# Side-chain swaps in an antibody against a Halomicrobium BolA protein

The target was a BolA family transcriptional regulator from Halomicrobium, possibly one domain of the full protein. Its site centered on the N-terminal helix and the following loop, an acidic stretch with nonpolar patches nearby.

Target sequence: MDTDEIERLIEAGIDGADATVTISHGTAEDDHYAARVVAPAFEGESLVDRHQRVYDALDGHMTTDIHAIEIETYTPGEAD

Starting antibody Fv: VH: EVQLQESGTELVKPGASVKISCKASGYNFNYYHMHWVKQRPEQGLEWIGYIYPGSSKIKYNEKFKVKATLTADQSSSTAYMQLNSLTSEDSAVYFCKRGISKGNKDDYWGQGTTLTVSS VL: DIELTQSPSSLSASLGGKVTITCKASQDIYEIVGWYQHKPGKGPRLLIHYSDELLPGIPSRFRGSGSGRDYSFSISNLEGGDIATYYCLQELGLFTFGGGTKLEIK

Predicted structure:
Amino acid sequence: MDTDEIERLIEAGIDGADATVTISHGTAEDDHYAARVVAPAFEGESLVDRHQRVYDALDGHMTTDIHAIEIETYTPGEAD
Amino acid sequence: EVQLQESGTELVKPGASVKISCKASGYNFNYYHMHWVKQRPEQGLEWIGYIYPGSSKIKYNEKFKVKATLTADQSSSTAYMQLNSLTSEDSAVYFCKRGISKGNKDDYWGQGTTLTVSS
Amino acid sequence: DIELTQSPSSLSASLGGKVTITCKASQDIYEIVGWYQHKPGKGPRLLIHYSDELLPGIPSRFRGSGSGRDYSFSISNLEGGDIATYYCLQELGLFTFGGGTKLEIK
């Protein structure tokens, strides 16, 4: 799955989100990604809850199109 | 109320540059992608690109990557599109539009900016 | 880039009739497609998002459907106010409009 497509899925599923997705592993064919997600919706949420929102936005694509994704989440205030 | 107010109609000469503005109000400008769309009567709608004002992340349609430069000013809640090296093919109506999501499907467009490049 | 092939490029139909417009994507777009109405002198207006979800205030005579690469949009009980150009837009990758369909009503 293209990194731009994964970004769109995250941004479509989380209001106000901006996602930057890269290939995280040295083997591009392994479908391993890293996502940096900034959203105001994360304000006051635990890291576990924030990550769950990202997984929920990718529901239906995990294991089929995305084998692994490393997630970092920030509020706009936490992002520099 | 959410509003997107674009700059006025422009008449320019070939080879010049123009900077079109889109002032947002009624929502947090930094939290939504701002898109730009080109409309020509016989060619329909073309997506130019977007900017996320909160981080200044930009994505371009490859066709427009050299032609257009997107910027945003958080303090004035204003998005800008600069068009370079103008030709008659750049004569069009240009819209800004706010991005949507599953959680917010509200569709907001600017009124359009008519650009005429005189030959 | 994801391409959208929109068909037909123009339609002519009678008041009270029904029309159907199609979009075919160059790849699976997972129903991340919208349908826009554009009238001269006005900005585009989103009617349907995510293939089949009507926006608030849009009459149910507008309908979208489809999955995978194949999507359709229909208007039933055509009214004079439906004279417009209609576009599909895919939002999975970057953004791509279909070529448009100009609707005329006799």

All structures and binding effects described here were computed, not measured. Numbering is sequential along each chain. Antibody residues are marked HC (heavy chain) or LC (light chain), and unmarked residues belong to the target.

Initially, HC H33 and HC Y52 met E11, G16 and D18, while the third heavy-chain loop lay against A12 and D15. The light chain covered the helix around E5, R8 and L9. Each candidate was built on the current lead, the best design so far, and compared with it.

## HC G54->W/S55->N/I100->V

This candidate was predicted to be deleterious. Of the original residues, only HC S55 reached the target, grazing D18. The new complex could not be modelled reliably, so contacts offered no explanation, and the starting design remained the lead.

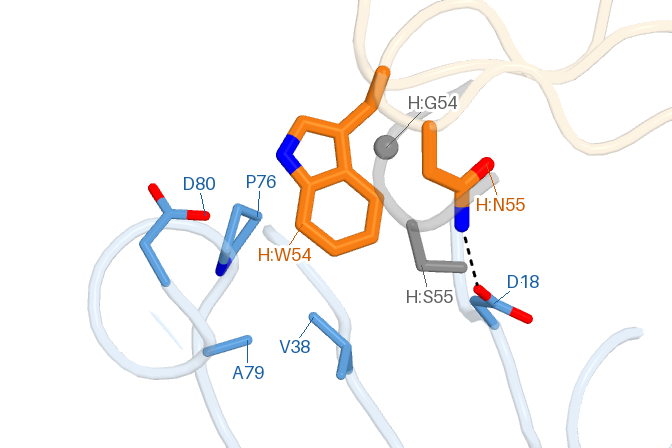
HC G54->W/S55->N near D18, V38 and P76, with old side chains gray, new ones orange and target residues blue. Each close-up shows one of several predicted models, with close polar atoms joined by dashes; the text follows the consensus of the predictions, so the two can differ.

## HC H33->R/Y52->L/G54->W

These swaps were predicted to be strongly beneficial, and all were carried forward. The pose shifted. HC R33 gave up the histidine's hydrogen bond to D18 and bonded to the backbone of E11 and A17. HC L52 lay against G16, whose backbone hydrogen bond passed from the old tyrosine to HC W54.

The tryptophan also covered D18, V38, P40 and P76, where glycine had made no steady contact. An indole can both donate a hydrogen bond and bury nonpolar surface, which plausibly helped, although no swap could be credited alone.

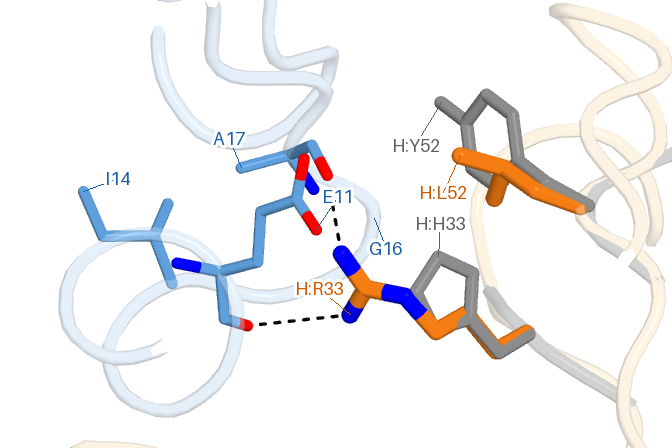
HC H33->R/Y52->L beside E11, I14, G16 and A17, with the old binder laid onto the new pose.

## HC L52->V

Shortening this side chain was predicted to be beneficial, and the candidate became the current lead. Valine rested on G16 as leucine had. HC R33, however, traded its bond to A17 for a salt bridge and backbone hydrogen bond with D15, while HC K57 lost its salt bridge to D18. The advantage may have come from this rearrangement.

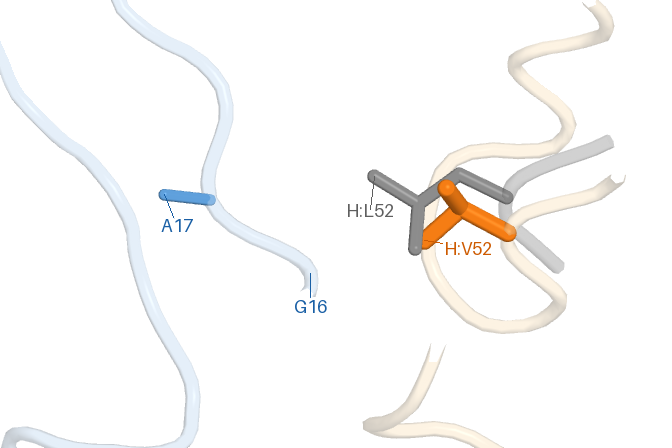
HC L52->V next to G16 and A17.

## HC G103->Y

The tyrosine was predicted to be deleterious and was not kept. It packed against D56 and hydrogen-bonded to it, where glycine had no steady partner. Meanwhile, HC R33 lost its hold on D15, suggesting that the added contact came at a cost elsewhere.

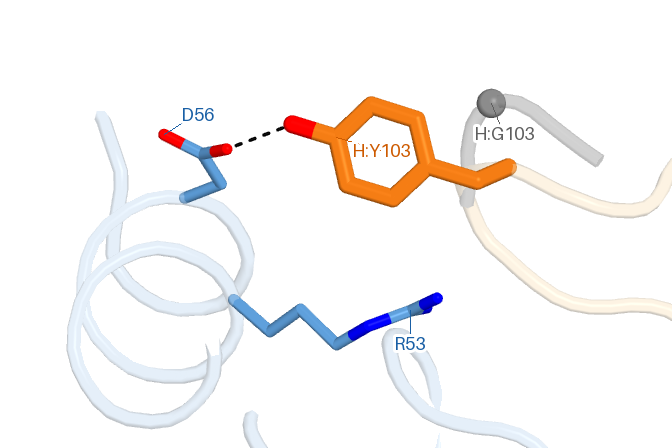
HC G103->Y near R53 and D56.

## HC Y32->N/S101->T/K102->R

The combination was predicted to be strongly deleterious, leaving the lead unchanged. HC N32 only brushed D15, on which tyrosine had rested, and HC T101 lacked serine's hydrogen bond to the D15 backbone. HC K102 had bonded to the backbones of G13 and D56 and paired with D59, whereas arginine merely grazed A12. Keeping the positive charge did not preserve those contacts.

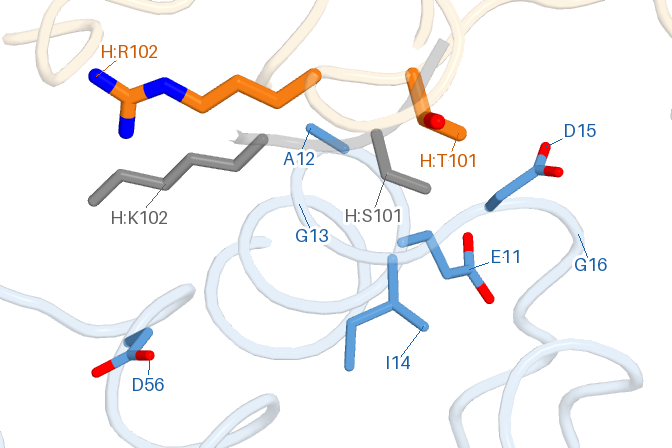
HC S101->T/K102->R beside A12, G13, D15 and D56.

## HC Y32->N/W54->Y and LC Y50->K

A strongly deleterious effect was predicted, and the swaps were dropped. In the lead, HC Y32 covered D15, HC W54 spanned G16 to P76, and LC Y50 hydrogen-bonded to the backbone of A12 and G13. No dependable pose emerged to show which replacement mattered most.

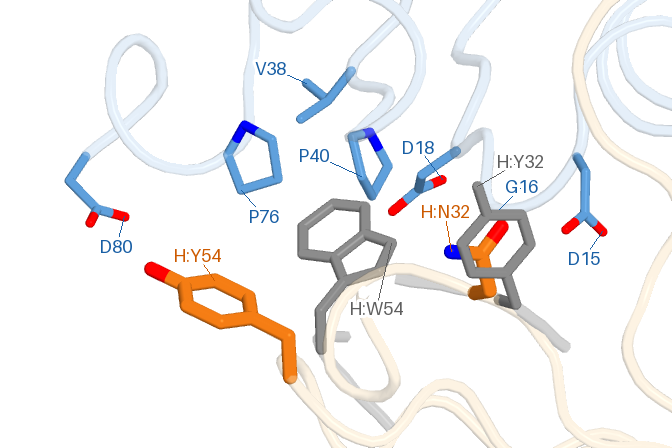
HC Y32->N/W54->Y near D15, G16, V38, P40 and P76.

## HC W54->L

On its own, this swap was predicted to be strongly deleterious, so tryptophan stayed. The binding arrangement became uncertain. Leucine is nonpolar, but it lacks the broad ring that covered V38, P40 and P76, and its side chain cannot hydrogen-bond to G16.

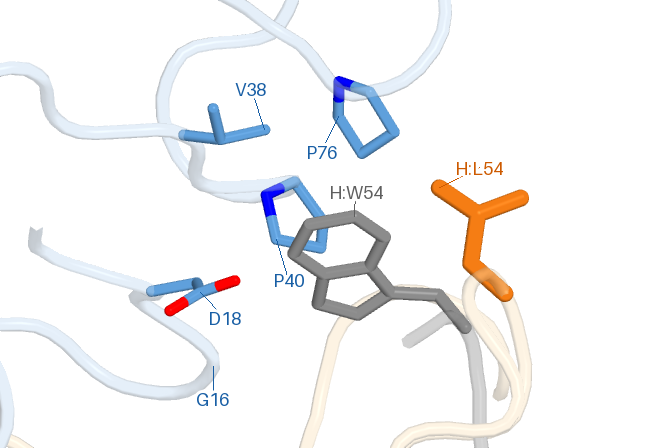
HC W54->L among G16, D18, V38, P40 and P76.

## HC Y31->L/S101->K and LC Y50->I

This set was predicted to be strongly deleterious and was discarded. It replaced the ring on P40 and the hydroxyl-bearing residues that bonded to the backbone at A12, G13 and D15. Without a trustworthy pose, their separate effects could not be read.

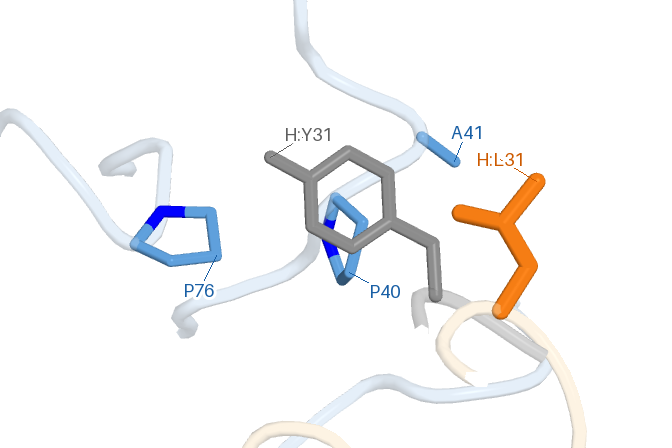
HC Y31->L near P40, A41 and P76.

## HC K102->N

Asparagine here was predicted to be strongly deleterious, and lysine was retained. The short, neutral amide barely reached A12 and G13, losing the bonds to G13 and D56 and the salt bridge to D59. HC S101 also lost its backbone bond to D15. Given the earlier arginine candidate, lysine's slender, flexible shape may have mattered along with its charge.

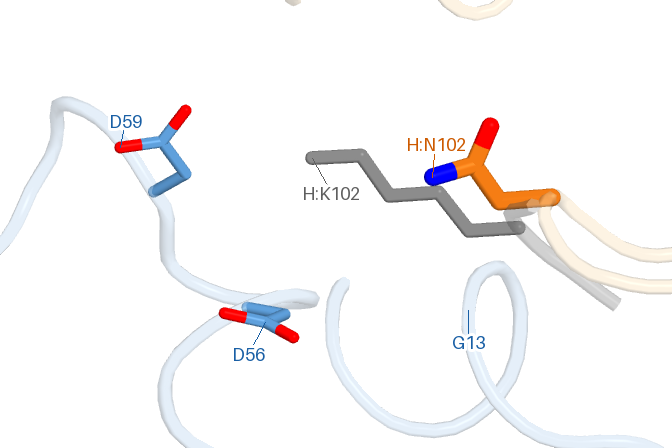
HC K102->N near G13, D56 and D59.

## HC Y31->E/I100->L and LC I32->S

Together, these were predicted to be strongly deleterious, and the lead stood. HC Y31 had packed on P40 and LC I32 on L9 and A12, while HC I100 made only glancing contact. Polar replacements may have suited those nonpolar surfaces poorly, but the model was too uncertain to confirm it.

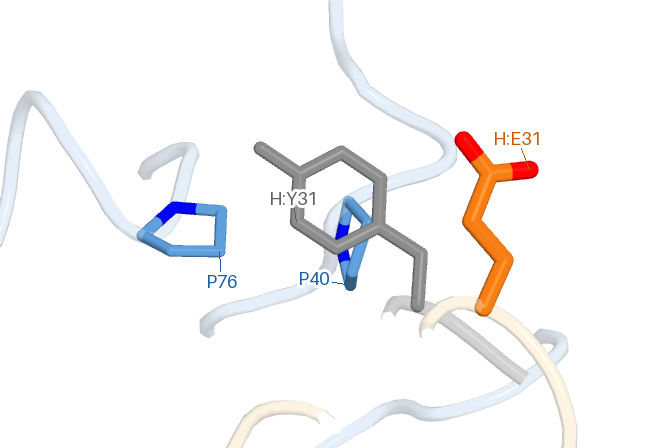
HC Y31->E beside P40 and P76.

## HC W54->Y

Exchanging one aromatic for another was predicted to be strongly deleterious, so it was not adopted. Tyrosine kept the contact with P76 but lost D18, V38, P40 and the hydrogen bond to G16. Its smaller ring and differently placed donor apparently could not reproduce the indole's fit.

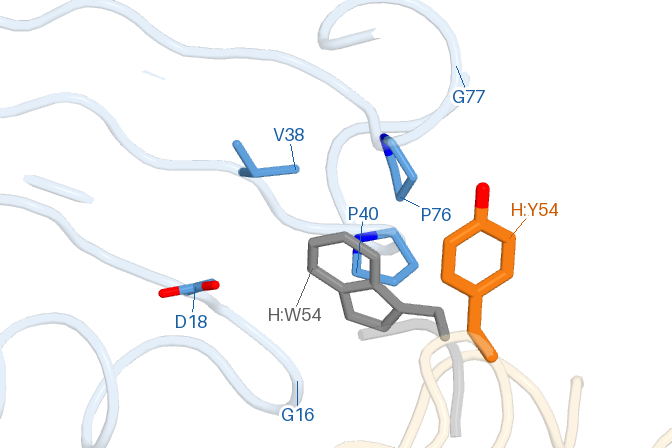
HC W54->Y among G16, D18, V38, P40 and P76.

## HC S101->V

This swap was predicted to be strongly deleterious, and serine remained. Valine packed on I14 and D15 without bonding to the D15 backbone, and HC K102 lost its hydrogen bonds to G13 and D56. Threonine had also missed the D15 bond despite its hydroxyl, so the position seemed to need a side chain that was both small and polar.

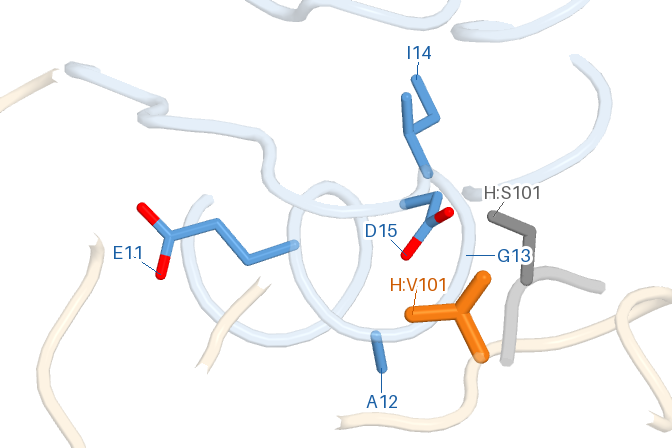
HC S101->V beside A12, G13, I14 and D15.

## HC R33->K/W54->G and LC L94->P

The net effect was predicted to be neutral, and the current lead was kept. HC K33 still bonded to the E11 backbone but lost D15. HC G54 hardly touched P40 and P76, and LC P94 grazed R8, where leucine had made no steady contact.

New contacts, including HC V52 on P40 and HC Y31 on E43, may have compensated. Glycine perhaps let its neighbors approach in a way that leucine and tyrosine did not. In this combination, tryptophan was dispensable.

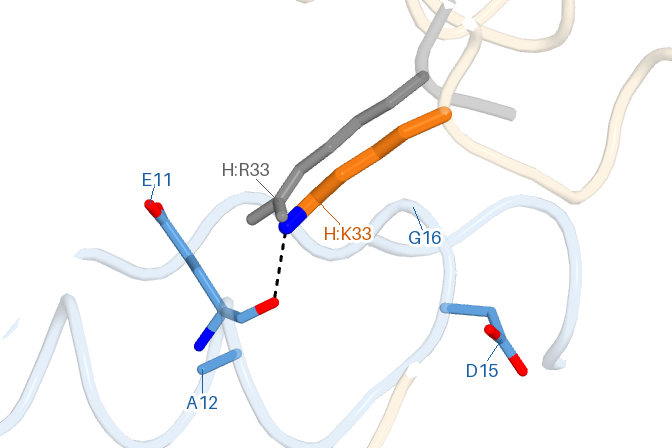
HC R33->K near E11, A12, D15 and G16.

## HC Y31->M/G99->E/I100->T

This candidate was predicted to be strongly deleterious and was set aside. HC M31 kept P40 and added A41 and a backbone bond to G16. However, HC T100 lost isoleucine's faint contacts, and HC R33 let go of D15. HC E99 placed a negative charge close to E11, where repulsion may have contributed.

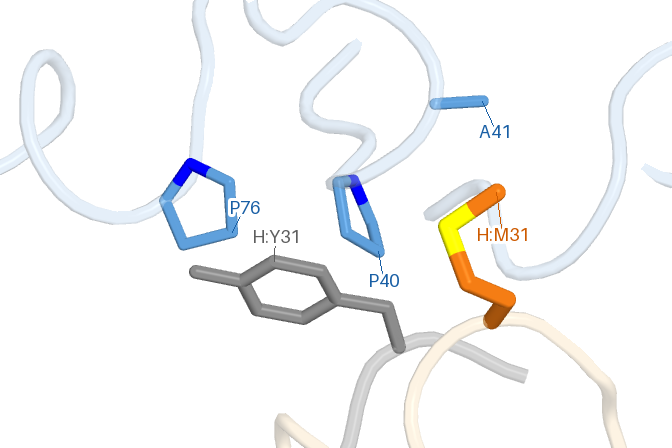
HC Y31->M near P40, A41 and P76.

## HC Y31->N/Y32->K/S101->R

These swaps were predicted to be strongly deleterious, and none was retained. They removed the rings on P40 and D15 and the serine bonded to the D15 backbone. No reliable pose resulted, so added positive charge was apparently not enough, even against an acidic loop.

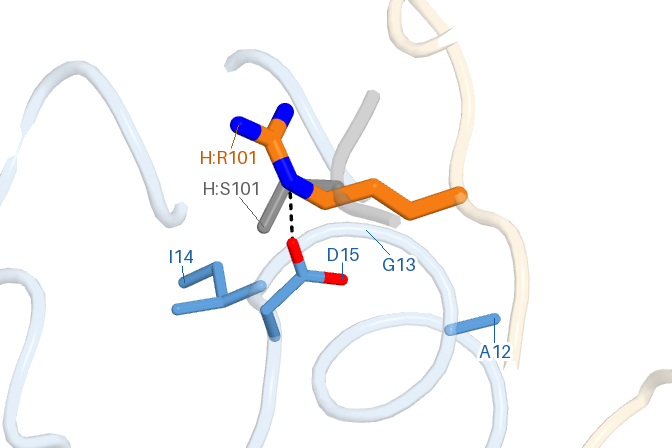
HC S101->R beside A12, G13, I14 and D15.

## HC R33->K/W54->G/K105->D

This variation was predicted to be deleterious, and the lead did not change. HC K33 lay against D15 and G16 without arginine's salt bridge, and HC G54 again only skimmed the prolines. Position HC 105 had no steady contact with either residue. Reversing its charge near an acidic target may have hurt, but the candidate also lacked the earlier LC L94->P, so the cause remained open.

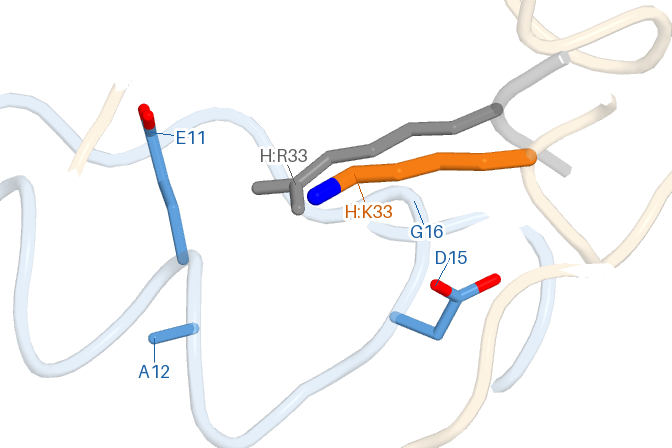
HC R33->K near E11, A12, D15 and G16.

## HC V52->L/S55->N and LC I32->V

This combination was predicted to be beneficial and became the current lead. HC N55 hydrogen-bonded to D18, which serine had not steadily reached. HC L52 stayed on G16, and the shorter LC V32 drew back from L9 and A12. HC R33 returned from D15 to A17, and HC K57 regained its salt bridge to D18.

Better engagement of D18 was a plausible cause, though no swap was isolated. Valine had earlier been favored over leucine at HC 52, a reminder that a residue's value can depend on its companions.

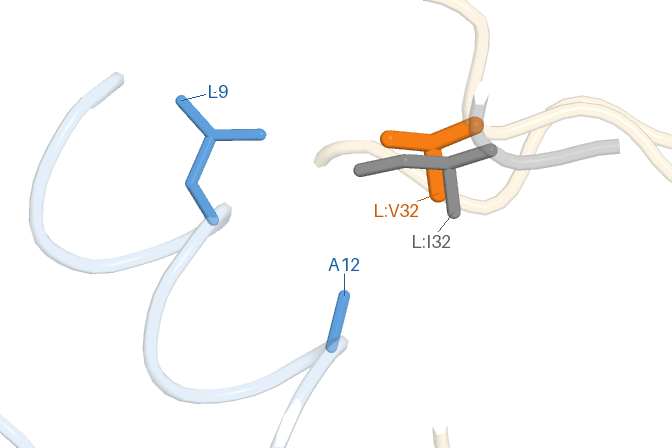
LC I32->V next to L9 and A12.

## The resulting design

The best design carried HC H33->R/Y52->L/G54->W/S55->N and LC I32->V. It was predicted to be a large improvement on the start, with a confidently modelled interface.

Final sequence: VH: EVQLQESGTELVKPGASVKISCKASGYNFNYYRMHWVKQRPEQGLEWIGYILPWNSKIKYNEKFKVKATLTADQSSSTAYMQLNSLTSEDSAVYFCKRGISKGNKDDYWGQGTTLTVSS VL: DIELTQSPSSLSASLGGKVTITCKASQDIYEVVGWYQHKPGKGPRLLIHYSDELLPGIPSRFRGSGSGRDYSFSISNLEGGDIATYYCLQELGLFTFGGGTKLEIK

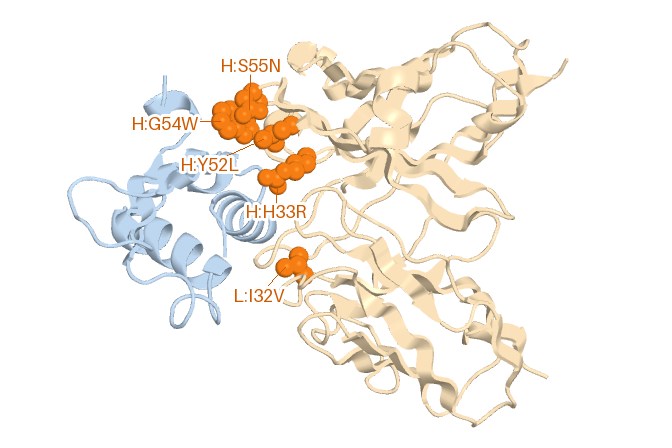
The whole final complex, with the target pale blue, the binder pale orange and side chains that differ from the start as orange spheres.

## What the predictions favor against this target

The predictions favored hydrogen bonds to the exposed backbone from E11 to A17, together with polar partners for its acidic side chains. HC R33 bonded to that backbone, HC K57 paired with E11 and D18, and HC N55 added an amide at D18. Small, polar HC S101 suited D15, and long, flexible HC K102 suited the surface around G13 and D56.

For packing, they favored tryptophan at HC 54 over V38, P40 and P76, and leucine or valine at HC 52 against G16. Tyrosines at HC 31, HC 32 and LC 50 seemed worth keeping, although they were only replaced in combinations. LC Y30 and LC L92, never varied, covered the start of the helix.

The clearest swaps to avoid were leucine or tyrosine at HC 54, valine at HC 101, tyrosine at HC 103 and asparagine at HC 102. Every candidate that added an acidic residue also fared worse, though never with that swap alone. A new contact was best judged alongside whatever its neighbors lost.